User: How does this 81-residue minibinder sit on its target, a WYL domain-containing protein from Paenibacillus?

Starting design: MNKYILLLMDIIARIKRQYATEPDIEEAKRRYKKYANAIKLAFRNAKEALKDEPKYLRQALALEKEFEAYMKSAEAYLASQ

Target: MIQNYIGRTVQIIYNDRNRKISIRTIEVRAVRDSKVKAFCLDANAPRTFNIEQIIDVELVKQRAG

The predicted pose of the binder on its target:
């Protein structure tokens, strides 16, 4: 499912390894081996996310909010 | 505004939006179950982070009560289907 968003900017609800829930805004770059390679806009850095820890995915609207 | 309160409000809004727009009752049930677990963790995270900030802790607790009432109504509706 997240692989359908390669090249897109999305928000994910993420449950990290410490059971901390967060929302991350990411540009999806690749999906491989149950991992998502992305640029995390919140961190302004590349990040790798585990697919099984992604609770939800939603496209980011293009308009300035 | 406190970053944990903002996170809770954002997650709650997403859950309400996704539930309110889902026409398939079986998918609505699956989403309800998934989100119930996720939001439970988010409230636990916020309460731990805010334990020394009484003003924001009270806000998190109020959000939890209000959202629990919302989810009970959603659960009752799903059970009636």
């Amino acid at each position: 499912m997240i692989q359908n968003y390669i090249g897109r900017t999305v928000q994910i609800i993420y449950n990290d390894r410490n059971r901390k829930i967060s929302i991350r805004t990411i540009e999806v770059r690749a999906v491989r081996d149950s991992k998502v390679k992305a640029f995390c806009l919140d961190a302004n850095a590349p990040r790798t996310f585990n697919i099984e820890q992604i609770i939800d995915v939603e496209l980011v609207k293009q308009r300035a909010g | 505004m406190n970053k944990y309160i903002l996170l809770l409000m954002d997650i709650i809004a997403r859950i309400k939006r996704q539930y309110a727009t889902e026409p398939d009752i079986e998918e609505a049930k699956r989403r309800y179950k998934k989100y119930a677990n996720a939001i439970k963790l988010a409230f636990r995270n916020a309460k731990e982070a805010l334990k020394d900030e009484p003003k924001y802790l009270r806000q998190a607790l109020a959000l939890e009560k209000e959202f629990e009432a919302y989810m009970k109504s959603a659960e009752a509706y799903l059970a009636s289907q």

Reply: It lays two helices across the target's strands. On helix 1, binder L7, D10 and I11 gather around target I23, while binder R14 and R17 form salt bridges with target E58. On helix 2, binder K34, Y35 and A38 meet target I55 and D56, and binder L41, A42 and N45 cover target R19 through I21. All structures and binding effects here are computed predictions rather than measurements.

User: Take that design as the template. Tell me if D10R compromises binding.

Reply: No, predicted binding is about the same. The helix 1 aspartate rests against target I23, whereas arginine only grazes target Q11 and I23. Binder R14 adds a hydrogen bond to the backbone of target Q11 and a salt bridge to target D56, without evident benefit. The template keeps D10.

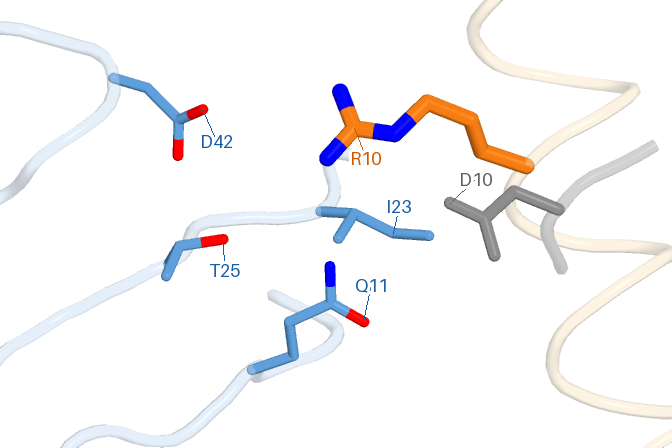
D10R is shown with the old side chain in gray, the new one in orange, and target Q11, I23, T25 and D42 in blue. Each close-up shows one of several predicted models, with close polar atoms joined by dashes; the text follows the consensus of the predictions, so the two can differ.

User: Is R14A expected to increase affinity for the target?

Reply: No, a large decrease is expected. From helix 1, the arginine lies over target I13 and I23, hydrogen-bonds to Q11 and pairs with E58. The mutant cannot be placed reliably, probably because alanine is too short to cover that surface.

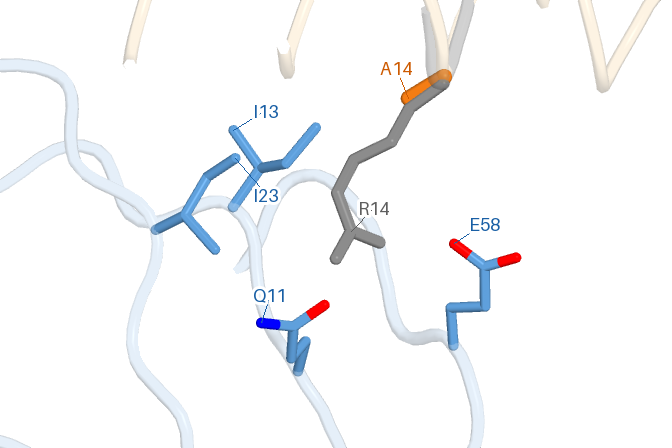
R14A is overlaid on the template's pose beside target Q11, I13, I23 and E58.

User: Which direction does affinity move with R14W?

Reply: Sharply upward in the predictions, making this mutant the template. Tryptophan gives up the salt bridge but spreads across target Q11, I12, I13, I23, D56, V57 and E58, and hydrogen-bonds to D56. Its broad ring plausibly covers the strands well enough to outweigh looser contact at binder D10 and K34.

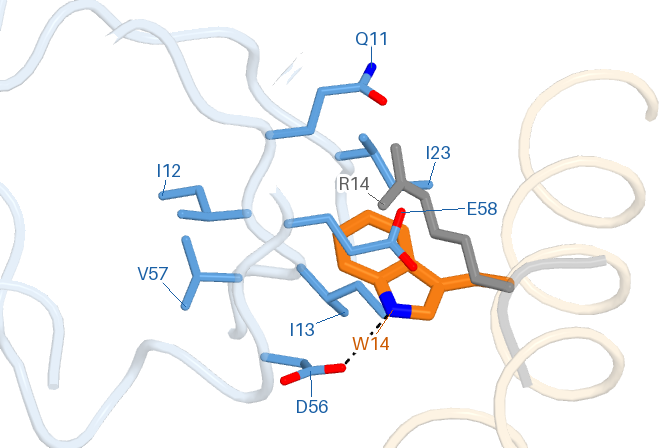
R14W is shown among target Q11 to I13, I23 and D56 to E58.

User: Should D10K be considered a gain-of-binding mutant?

Reply: No, it is predicted to lose a great deal of binding. The aspartate now only brushes target I23. Lysine reaches target I13 and I23, hydrogen-bonds to Q11 and pairs with E58, but the binder shifts, and its W14 loses target Q11 and I12. Since arginine was tolerated here in the starting design, disturbing the tryptophan is a likelier cause than positive charge alone.

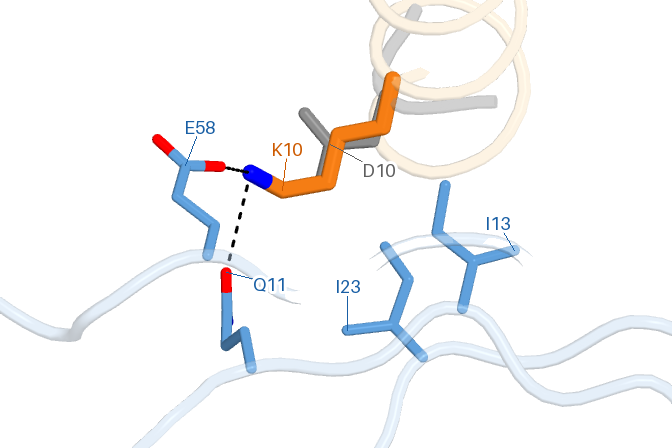
D10K is shown near target Q11, I13, I23 and E58, with the template overlaid on the mutant's pose.

User: Does L41Q weaken or strengthen the association?

Reply: It greatly weakens the modelled association. The helix 2 leucine leans on target R19 and I21, and with glutamine no dependable arrangement emerges. A polar amide presumably suits neither the isoleucine nor the arginine's hydrocarbon stem.

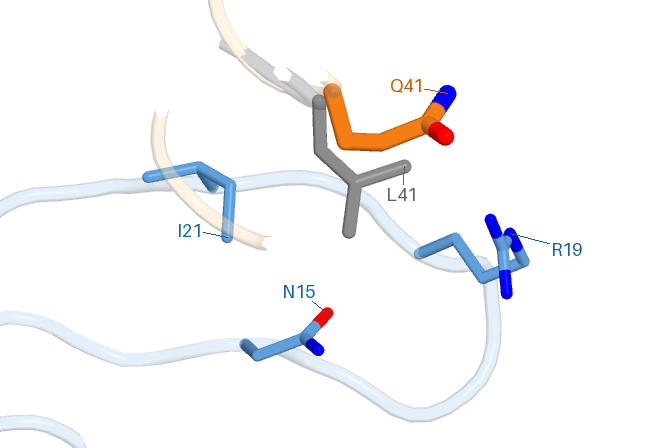
L41Q is overlaid on the template's pose beside target N15, R19 and I21.

User: Tell me if N45A compromises binding.

Reply: Yes, predicted binding is badly compromised. This helix 2 asparagine hydrogen-bonds to the backbone of target R19 and I21. Alanine's methyl group cannot, and the mutant's placement becomes uncertain, suggesting that those bonds align the helix with the strand.

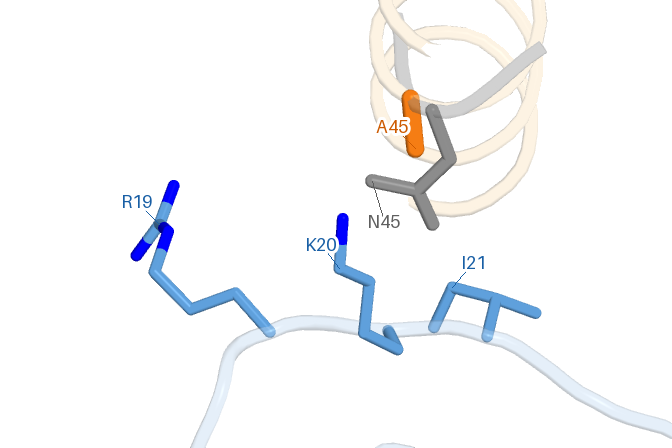
N45A is overlaid on the template's pose beside target R19, K20 and I21.

User: Is W14T expected to increase affinity?

Reply: No, a steep decrease is expected. Tryptophan spans the target from I23 to D56, while threonine leaves the binder with no convincing position. A small, branched side chain probably cannot fill that space, and it also favors helices less.

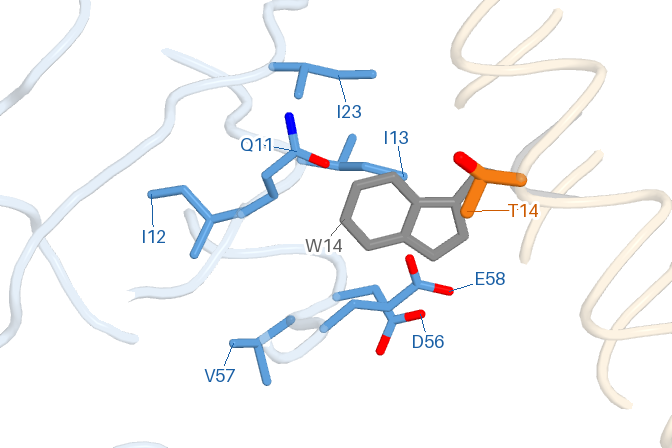
W14T is overlaid on the template's pose among target Q11 to I13, I23 and D56 to E58.

User: Which direction does affinity move with I11L?

Reply: Upward, as computed, so L11 joins W14 in the template. On helix 1, isoleucine touches target I23, whereas leucine touches target I13. Both are hydrophobic and equal in size, so branching farther from the backbone may simply fit this patch better.

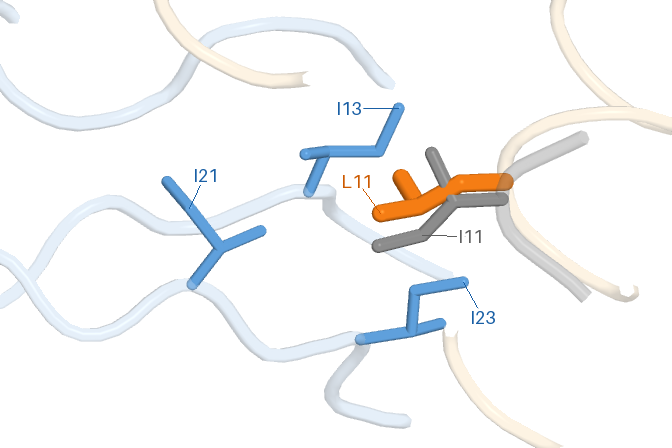
I11L is shown with target I13, I21 and I23.

User: Should Y35F be considered a gain-of-binding mutant?

Reply: No, it is predicted to lose binding. The helix 2 tyrosine contacts target I13 and D56 and hydrogen-bonds to D56. Phenylalanine, lacking the hydroxyl, merely rests against D56. Binder K34 also gains target I55, while binder N45 slips off target K20. These contacts alone do not establish the cause.

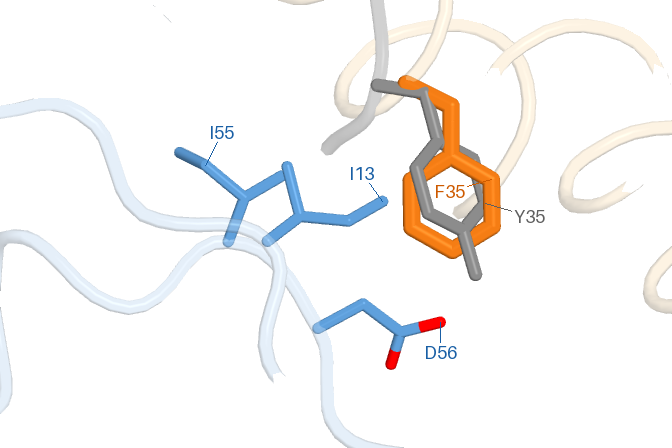
Y35F is shown with target I13, I55 and D56.

User: Does W14R weaken or strengthen the association, now that L11 is present?

Reply: It weakens it in the predictions. Arginine recovers its hydrogen bond to target Q11 and its salt bridge to E58, but lacks the ring's contact with I12, I13, D56 and V57. Binder R31 replaces K34 as the charged partner of target D56. The polar links apparently cannot make up for the lost coverage.

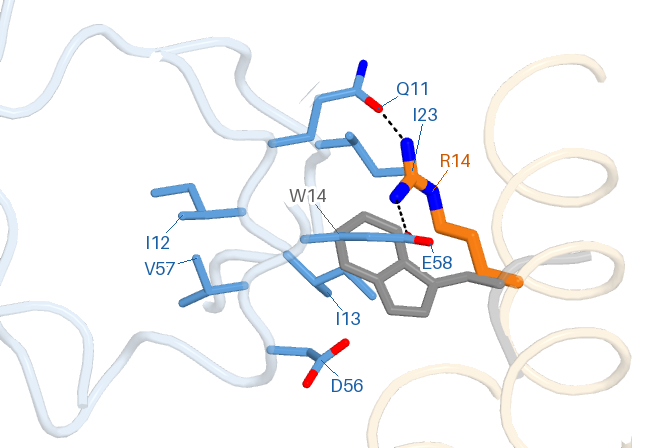
W14R is shown among target Q11 to I13, I23 and D56 to E58.

User: Tell me if L41I compromises binding.

Reply: Yes, modelled binding drops. Leucine reaches both target R19 and I21, but isoleucine keeps only I21. Shape therefore seems to matter here as well as hydrophobicity.

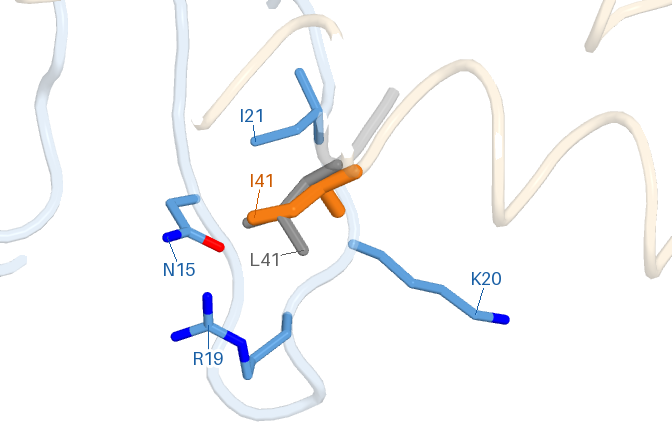
L41I is shown with target N15, R19, K20 and I21.

User: Is R17L expected to increase affinity?

Reply: No, a large decrease is expected. The helix 1 arginine forms a salt bridge with target E58, which leucine cannot do, and the mutant has no trustworthy placement. That charge pair may be especially valuable now that binder position 14 no longer supplies one.

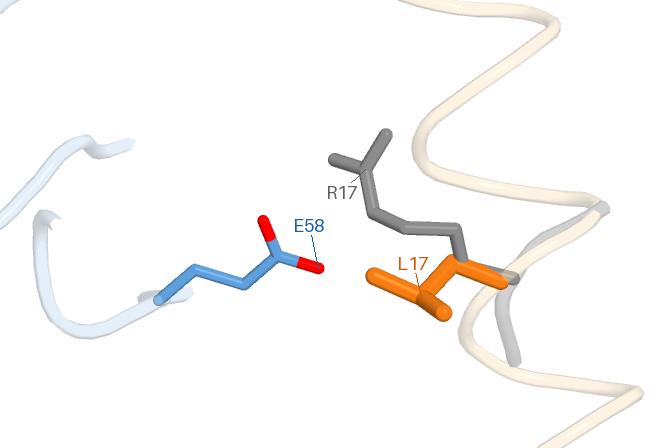
R17L is overlaid on the template's pose beside target E58.

User: Which direction does affinity move with W14L?

Reply: Far downward, as computed. The edit removes the ring that covers the strands and hydrogen-bonds to target D56, and no clear binding mode remains. Hydrophobicity alone appears insufficient, since leucine has neither tryptophan's breadth nor arginine's polar reach.

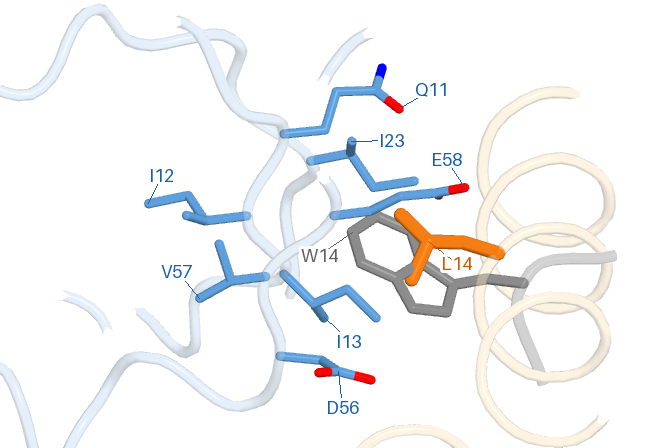
W14L is shown among target Q11 to I13, I23 and D56 to E58.

User: Should L11Y be considered a gain-of-binding mutant?

Reply: No, a heavy loss is predicted. Leucine nestles against target I13, while the tyrosine mutant cannot be positioned with any certainty. Its bulky, polar-tipped ring may crowd a space that accepts leucine or isoleucine.

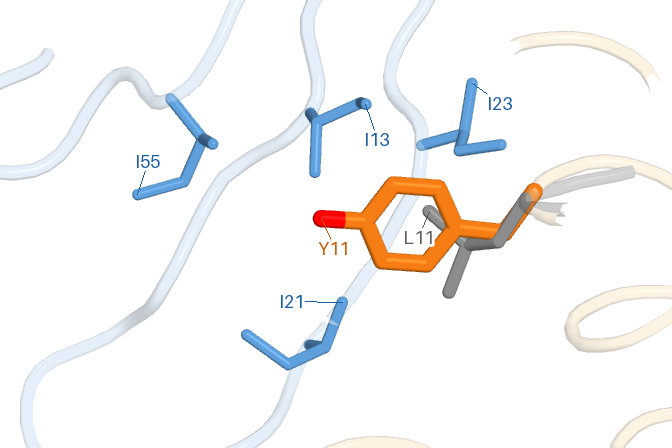
L11Y is overlaid on the template's pose beside target I13, I21, I23 and I55.

User: Does Y35I weaken or strengthen the association?

Reply: It strengthens the predicted association, and I35 enters the template. Isoleucine stays against target D56 without tyrosine's hydrogen bond or its contact with target I13. Phenylalanine loses those too, so their loss cannot explain both outcomes. Here, binder R31 takes over the salt bridge to target D56 from binder K34, which settles against target I55. A smaller side chain may leave room for this arrangement.

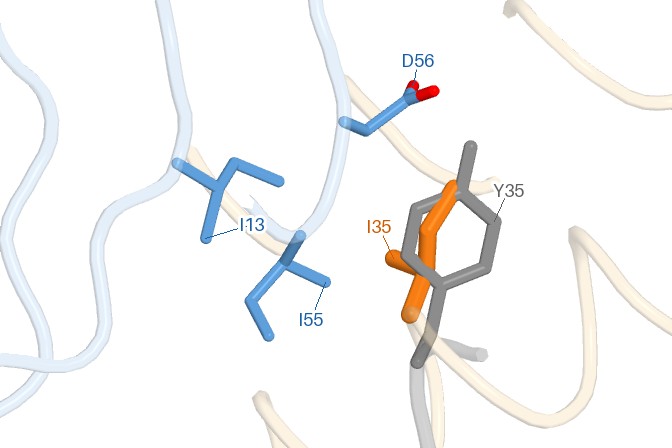
Y35I is shown with target I13, I55 and D56.

User: Tell me if R17Y compromises binding.

Reply: Yes, severely, according to the predictions. The salt bridge to target E58 disappears, tyrosine finds no lasting partner, and the binder sits differently. Together with the leucine result, this suggests that the position needs a positive charge.

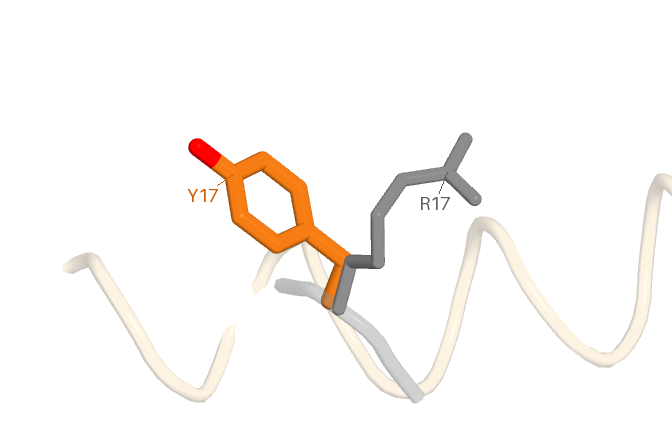
R17Y is shown with the template overlaid on the mutant's pose and no target residue near enough to draw.

User: Which design comes out best overall?

Reply: The one carrying I11L+R14W+Y35I, which is predicted to bind far better than the starting design. In its confidently modelled interface, binder L11 touches target I13, I21 and I23, and binder Q18 hydrogen-bonds to target E58.

Its sequence is: MNKYILLLMDLIAWIKRQYATEPDIEEAKRRYKKIANAIKLAFRNAKEALKDEPKYLRQALALEKEFEAYMKSAEAYLASQ

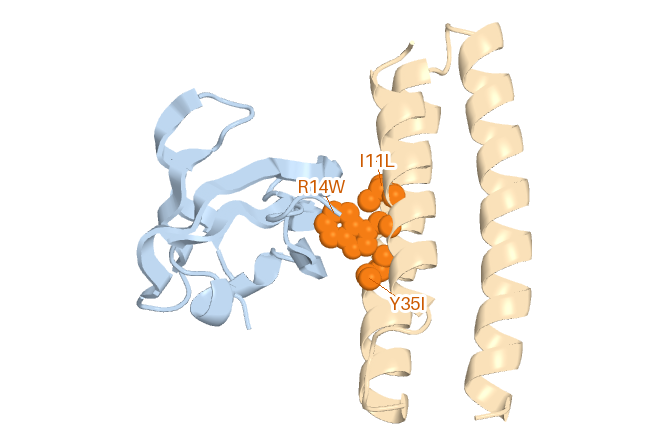
The whole complex shows the target in pale blue and the binder in pale orange, with the I11L+R14W+Y35I side chains as orange spheres.

User: What does this target want from a binder?

Reply: The predictions favor close hydrophobic coverage of its strands, flanked by polar anchors. On binder helix 1, that means a broad tryptophan at 14, a leucine at 11 against the target's isoleucines, and an arginine at 17 for target E58. On helix 2, they favor isoleucine over an aromatic ring at 35, leucine at 41 against target R19 and I21, and asparagine at 45 to hydrogen-bond with the strand's backbone.

They argue against small or aliphatic side chains at 14, tyrosine at 11, uncharged replacements at 17, glutamine or isoleucine at 41, and removing the amide at 45. They also disfavor lysine at 10, whose new contacts seem to come at the tryptophan's expense.